Scientist: What does the starting design look like on its target, a nucleotidase from the Parcubacteria group?

Target: MPAVREVLGVDIGGVIIDRARNDETIASFFDEDYLQTPAIPGAFDALRQLVKQRFGPNVFLVSRCKRGTPLNKGVLEKTEEWLAYHGFFDYTGINPENVRFCDQPFQKAGICREQGITYFVDDRLSVLAHMVSVVPNLFLFRPNMVEVRRSGRSLYGIQRVNSWQEVLKYLLPEGQLAVTG

Starting minibinder: SKKKKIRKILKEMRREMEEMINEDPSLSPVSISELEDAFDDFLAMVNYEDVLEQMKDFIKDVKKIYQKHKNPSGFENLFAIVKRYRKEIKKL

The two are predicted to dock like this:
């Protein structure tokens, strides 16, 4: 009987997996060492808290990831392997059956509609712009500021955040979010 | 090895293309997003034995993005970058 009215959707690239592109000391996601690509700081812990304290089982991963071929892994296969390798689902409590992949960024809005997603976190303003009439609560996570400035559009209806700690400040209000360092 | 050299060349190409994309005032946010996706898809699937052919396919994908967004002048800059790095790989 748990009617869950709040559903969280989360992008993977740039939100959970840190796509450091210019750091020569960190393996890139296209490299053979893609499993060593680091997680975005605080992502695992924040999502674990959001599962336990607010969203329960209603957390989805929604990401544009194209499937590869039998001979060449694509972003989709590498992403699935990365999440498994780092124990993401076991640690956070997110159900691995709640992962949704699509080929084009605009298709994320349709997935949000289908799953009743009410909160979404993505690093791309162009994606969130497709969701403004579909998802009531939108978070722009660590965006490329060139994209933001060139859009010319305000972030009206979209909350910009630069860290998972800031996301938690909005979604788990109270002193429990702020740990003075 | 030849595989490591190709990997290094492709990383340099990625860096230069991202700089060009981010500095080009004619590119919309949607165009930038589609170009970044095309690049990520290409790099993830690289087969070093077929890299030169895959780069030709990648160039076609980039061209389609520019045509879709009616920005033909920007395409030539990215095409020149890919062509130069493809030539470097041919020398190996």
């Amino acid at each position: 009987m748990p009617a869950v009215r709040e559903v969280l959707g989360v992008d993977i690239g740039g939100v959970i997996i840190d796509r450091a592109r210019n750091d020569e000391t960190i393996a890139s996601f296209f490299d053979e060492d893609y499993l060593q690509t680091p997680a975005i700081p605080g992502a695992f812990d924040a999502l674990r808290q959001l599962v336990k304290q607010r969203f329960g089982p209603n957390v989805f991963l929604v990401s544009r990831c194209k499937r590869g071929t039998p001979l060449n892994k694509g972003v989709l296969e590498k992403t699935e392997e990365w999440l498994a390798y780092h124990g993401f689902f076991d640690y956070t409590g997110i159900n691995p059956e709640n992962v949704r992949f699509c080929d084009q960024p605009f298709q994320k809005a349709g997935i949000c509609r289908e799953q009743g997603i009410t909160y979404f976190v993505d690093d791309r303003l162009s994606v969130l712009a497709h969701m403004v009439s579909v998802v009531p609560n939108l978070f722009l996570f660590r965006p490329n500021m060139v994209e933001v400035r060139r859009s010319g559009r305000s972030l009206y209806g979209i909350q910009r955040v630069n860290s998972w700690q800031e996301v938690l400040k909005y979604l788990l209000p109270e002193g429990q979010l702020a740990v003075t360092g | 090895s030849k595989k490591k050299k190709i990997r290094k060349i492709l990383k340099e190409m990625r860096r230069e293309m991202e700089e060009m994309i981010n500095e080009d005032p004619s590119l919309s946010p949607v165009s930038i997003s589609e170009l970044e996706d095309a690049f990520d898809d290409f790099l993830a699937m690289v087969n070093y034995e077929d890299v030169l052919e895959q780069m030709k396919d990648f160039i076609k994908d980039v061209k389609k993005i520019y045509q879709k967004h009616k920005n033909p002048s920007g395409f030539e800059n990215l095409f020149a970058i890919v062509k130069r790095y493809r030539k470097e790989i041919k020398k190996l």

Colleague: All the structures and binding effects here are computed, with nothing measured. The binder's second helix lies along the target, bringing acidic side chains to target Arg19, Arg21, Arg64 and Arg124. Its far end meets target Phe30 and the stretch from Gly68 to Lys78. The first helix offers basic residues to target Asp31 and Glu32, and the turn between the helices meets target Arg150.

Scientist: Should the M45N mutant bind worse than this working design?

Colleague: Yes, far worse, by prediction. Binder Met45 rests against target Gly68 and Asn72, and with asparagine no reliable pose emerges. A short polar group probably cannot cover that loop as flexible methionine does.

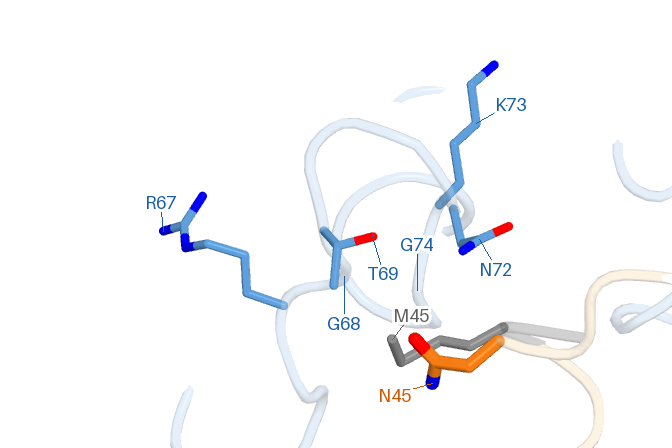
M45N overlaid on the earlier pose near target Gly68 and Asn72, with the old side chain gray, the new one orange and target residues blue. Throughout, dashed lines are the polar contacts of just the one model drawn; the description keeps to bonds found in a majority of the models.

Scientist: Is D41H an upgrade?

Colleague: No, it's a predicted downgrade. Histidine keeps Asp41's contact with target Lys66 but loses its salt bridge to Arg64, and binder Asp37 loses its bridge to target Arg124. Despite new contacts elsewhere, this basic patch seems to prefer an acid.

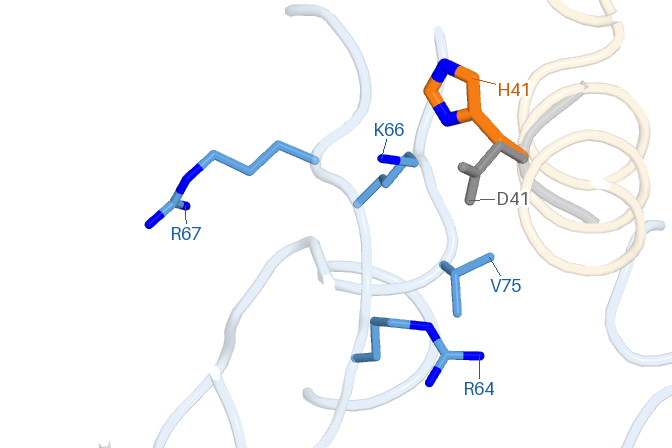
D41H beside target Arg64 and Lys66.

Scientist: Does A44W loosen the binder's hold?

Colleague: Yes, the predicted hold is much weaker. Binder Ala44 nestles against target Gly74 and Val75, with a backbone hydrogen bond to Lys78. The mutant finds no convincing placement, presumably because tryptophan has no room.

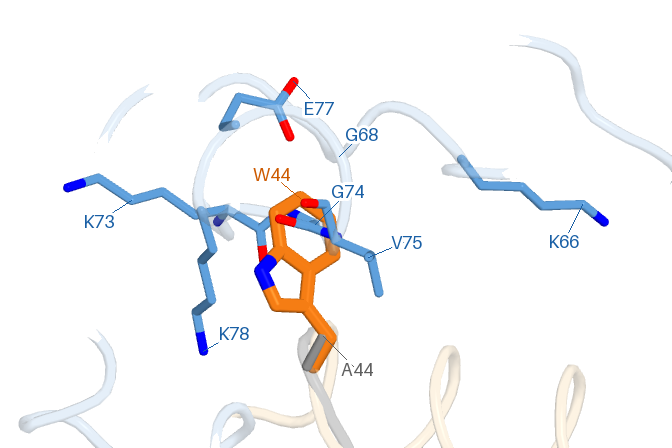
A44W overlaid on the earlier pose near target Gly74, Val75 and Lys78.

Scientist: Do E18R, L27V and D41K together sacrifice binding strength?

Colleague: Yes, heavily, in the predictions, and the pose becomes uncertain. Binder Glu18 and Leu27 only graze the target, whereas Asp41 pairs with target Arg64. Lysine there could repel Arg64 and Lys66, though the mutations aren't tested separately.

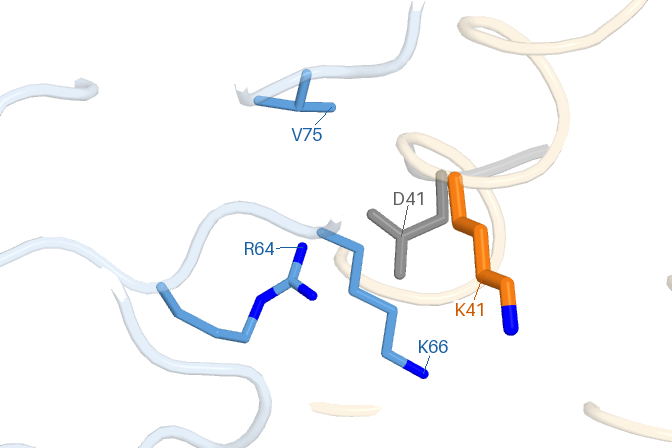
D41K overlaid on the earlier pose near target Arg64 and Lys66.

Scientist: How would a binder carrying D40N fare?

Colleague: Likely better, so it becomes the working design. Binder Asp40 forms salt bridges with target Arg19 and Arg21, while Asn40 lies against Phe30 instead. A neutral amide may suit that aromatic neighbor, but the contacts don't fully explain why giving up the bridges pays.

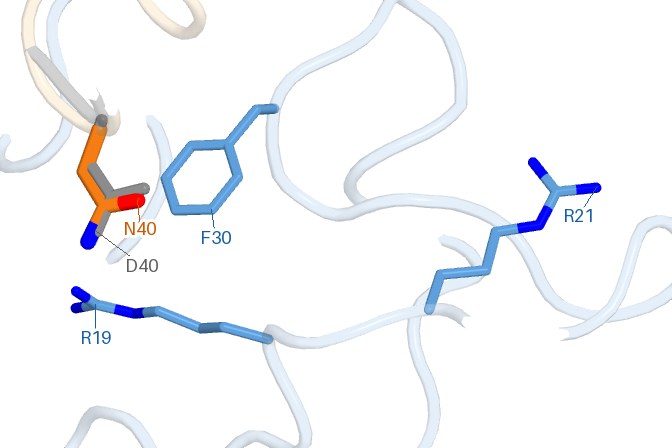
D40N among target Arg19, Arg21 and Phe30.

Scientist: Should the K11R, P25T and E36Q mutant bind worse than that?

Colleague: Yes, it's predicted to be far worse, with no dependable pose. In the working design, Lys11 pairs with target Asp31, while Pro25 and Glu36 brush target Arg150 and Arg124. Losing proline's rigidity or glutamate's charge might matter, but I can't separate them.

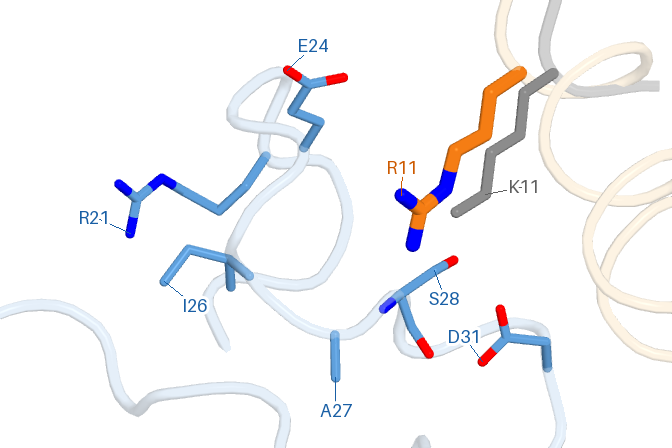
K11R near target Glu24, Ser28 and Asp31.

Scientist: Is combining N22F, L27E and E36Y an upgrade?

Colleague: No, it's a large computed downgrade, and the binder has no clear placement. Its Asn22 normally touches target Val146 and makes a backbone hydrogen bond to Arg150, while Leu27 and Glu36 make only glancing contact. Phenylalanine might crowd that turn, though any of the mutations could be responsible.

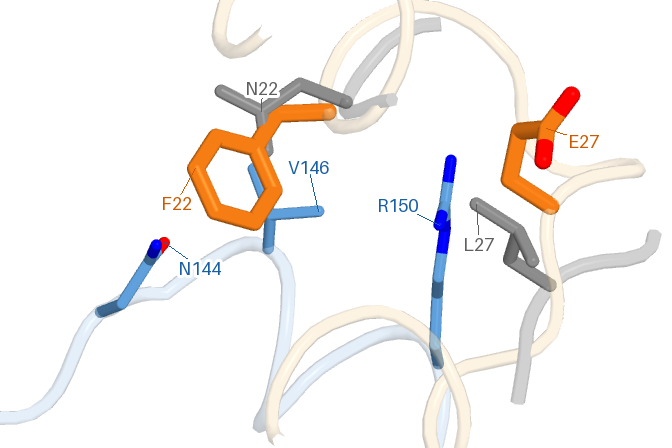
N22F and L27E overlaid on the earlier pose near target Val146 and Arg150.

Scientist: Do I21Q, P29K and Q54L weaken the hold?

Colleague: Yes, the modelled hold drops sharply, leaving no trustworthy pose. Binder Ile21 makes a backbone hydrogen bond to target Arg150, Pro29 sits against Arg150 and Ser151, and Gln54 skims Asn72. Lysine beside that arginine is one plausible problem among several.

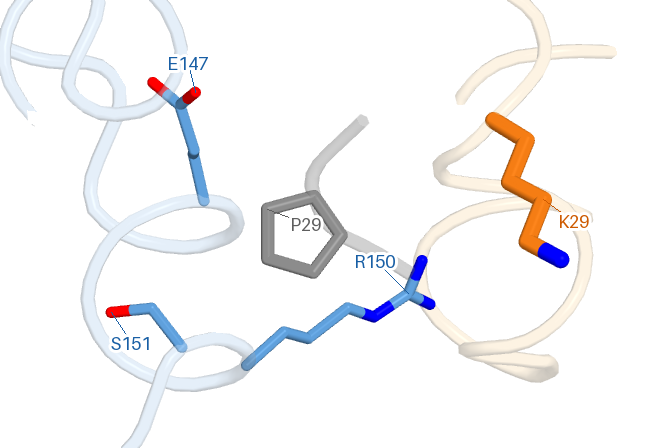
P29K overlaid on the earlier pose near target Glu147, Arg150 and Ser151.

Scientist: Do R14K, E36D and Y48L cost binding strength?

Colleague: Yes, a great deal is predicted to go, along with any settled pose. The original residues only lightly touch the target, at Phe30, Arg124 and the Asp31–Glu32 pair respectively, so contacts explain little. Every mutant altering binder Glu36 so far fares badly, but always with other mutations present.

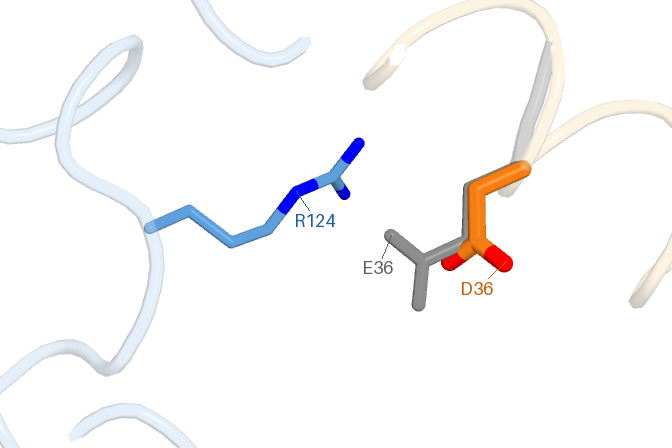
E36D overlaid on the earlier pose near target Arg124.

Scientist: How would K11R fare alone?

Colleague: Likely on par with the working design, which stays. Lysine's salt bridge to target Asp31 gives way to a faint arginine contact with Asp23. That suggests the bridge is dispensable, and that K11R alone doesn't account for the earlier loss with P25T and E36Q.

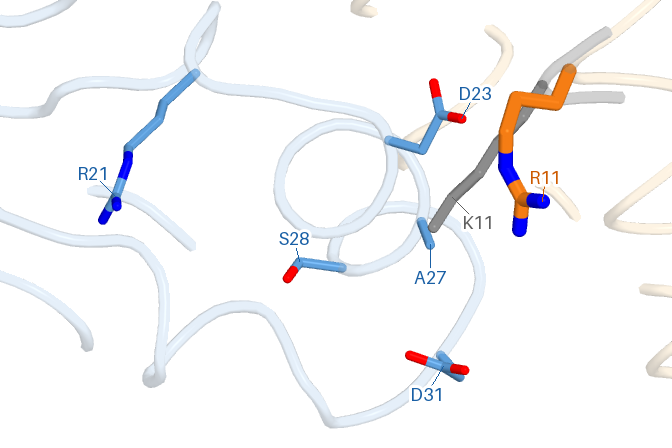
K11R near target Asp23 and Asp31.

Scientist: Should V30D bind worse?

Colleague: No, it's expected to bind better, and it's carried forward. Binder Val30 has no lasting target contact, whereas aspartate hydrogen-bonds to target His130. That new polar partner plausibly outweighs binder Pro29 losing touch with target Arg150.

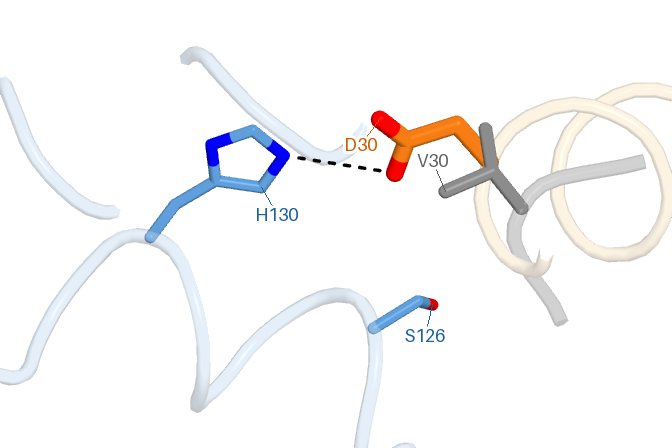
V30D beside target Ser126 and His130.

Scientist: Is N47K an upgrade?

Colleague: No, it's a steep predicted downgrade. Binder Asn47 hydrogen-bonds to target Asn72. Lysine keeps such a bond, lies against Asn72 and reaches the Leu71 backbone, but binder Ile21 loses its backbone bond to target Arg150. Perhaps the whole binder shifts, though the contacts hardly explain so large a drop.

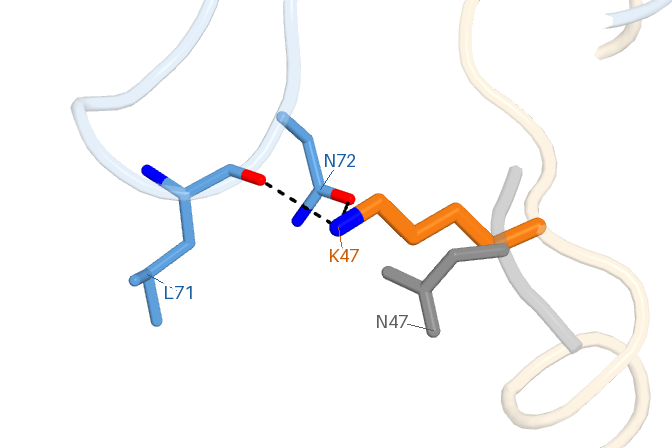
N47K beside target Leu71 and Asn72.

Scientist: Does M45A reduce the hold?

Colleague: Yes, the computed hold is reduced. Binder Met45 now covers target Gly68, Asn72 and Gly74, while alanine just grazes Asn72 and Lys73. Together with M45N, this suggests the position needs a long nonpolar side chain.

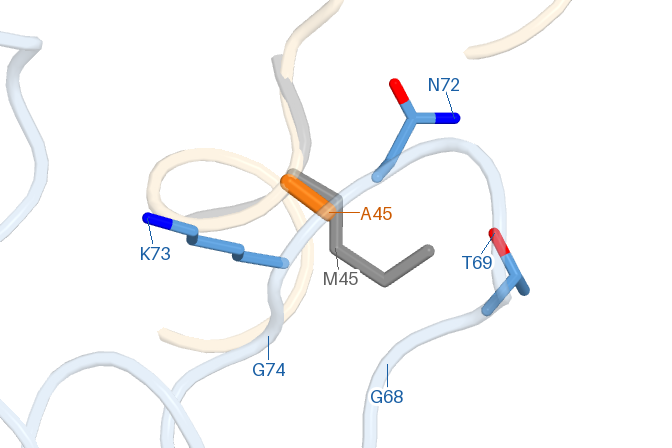
M45A near target Gly68, Asn72, Lys73 and Gly74.

Scientist: Does L43V give up binding strength?

Colleague: Yes, the predicted loss is large. Binder Leu43 touches target Ile26 and Phe30, but valine reaches only Phe30. Valine is shorter and branches next to the backbone, which may suit this helical position poorly.

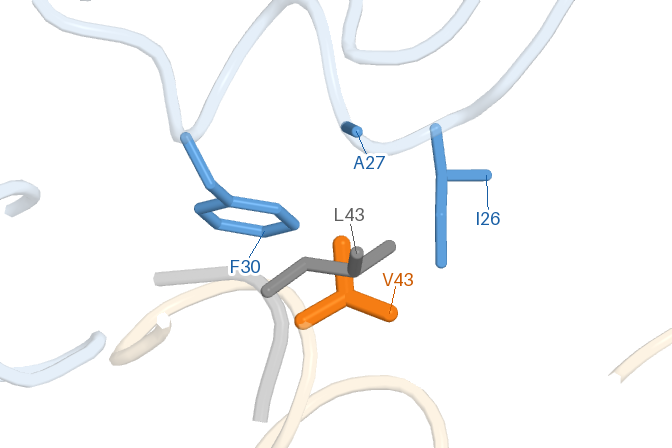
L43V near target Ile26 and Phe30.

Scientist: How would the binder fare with K11R, I32M and D50Q?

Colleague: Likely better, and all three join the working design. Binder Lys11, by now resting on target Thr25 and Ile26, becomes an arginine with a salt bridge to Asp31 and a backbone hydrogen bond to Asn22. Met32 keeps isoleucine's contact with target Arg150 and adds Glu147. Gln50 hydrogen-bonds to target Asn72, where aspartate had no steady partner. K11R alone was neutral in an earlier design, and I can't credit any single mutation.

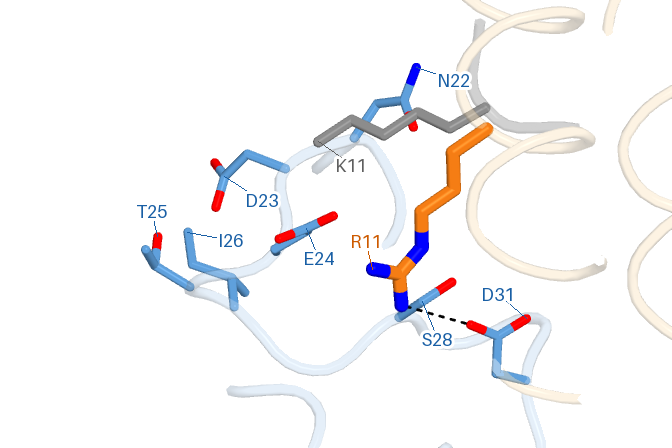
K11R near target Asn22, Thr25, Ile26 and Asp31.

Scientist: Should R15K, Y48A and K63E make binding worse?

Colleague: No, it should stay about the same, so they aren't kept. Binder position 15 brushes target Asn22 either way, Ala48 drops tyrosine's faint contact with target Asp31, and position 63 has no steady contact. These sites look peripheral, and binder Leu27 loses its backbone bond to target Arg150 without evident cost.

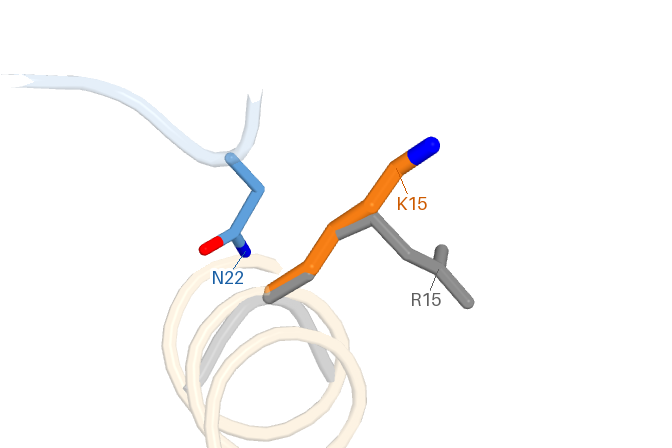
R15K near target Asn22.

Scientist: Is L43N an upgrade?

Colleague: No, it's a predicted sideways move, and leucine stays. Both side chains lie against target Phe30, though the mutant loses contacts with target Asn22 and Glu147 elsewhere. Asparagine branches at the same point as leucine, unlike valine, so shape may matter more than hydrophobicity. The valine was tried in an earlier design, however.

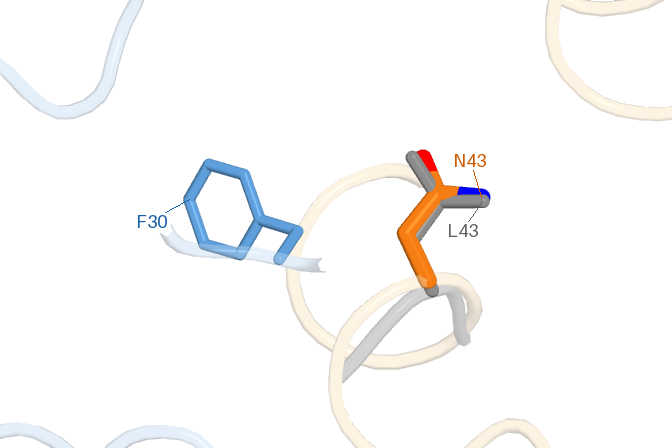
L43N beside target Phe30.

Scientist: Does N22Q weaken the hold?

Colleague: No, the modelled hold is about the same, and it isn't adopted. Glutamine preserves the contact with target Val146 and the backbone bond to Arg150, so either amide seems to fit. Elsewhere, binder Arg7 loses its bridge to target Asp31, and Met32 its contact with target Glu147.

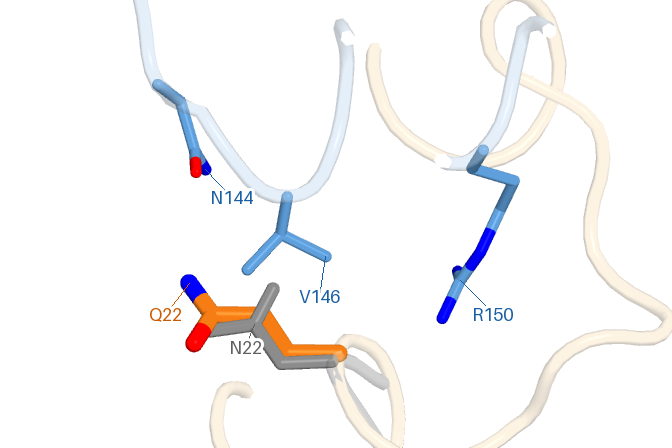
N22Q near target Val146 and Arg150.

Scientist: Which design comes out best overall?

Colleague: The one carrying K11R, V30D, I32M, D40N and D50Q. It's predicted to bind far better than the start, with a confidently modelled interface.

Final design: SKKKKIRKILREMRREMEEMINEDPSLSPDSMSELEDAFNDFLAMVNYEQVLEQMKDFIKDVKKIYQKHKNPSGFENLFAIVKRYRKEIKKL

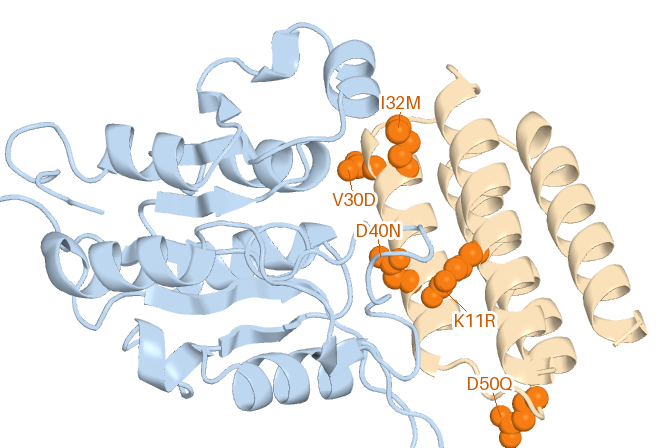
The final complex, with the target pale blue, the binder pale orange and side chains that differ from the start as orange spheres.

Scientist: So what does this target want from a binder?

Colleague: The predictions favor an acid at binder position 41 facing target Arg64, a small residue at 44 against Gly74 and Val75, and long, nonpolar methionine at 45. They prefer aspartate at 30 for target His130, and neutral asparagine at 40 beside Phe30, with leucine or asparagine at 43.

Binder Glu36 and Asp37 pair with target Arg124, and the binder backbone from 22 to 27 holds target Arg150, though neither role is tested cleanly. Binder Arg11, Met32 and Gln50 are favored as a set, and Asn47 bonds to target Asn72.

The predictions disfavor losing the acid at 41, adding bulk at 44, shortening 45, and placing valine at 43 or lysine at 47, even though that lysine adds contacts.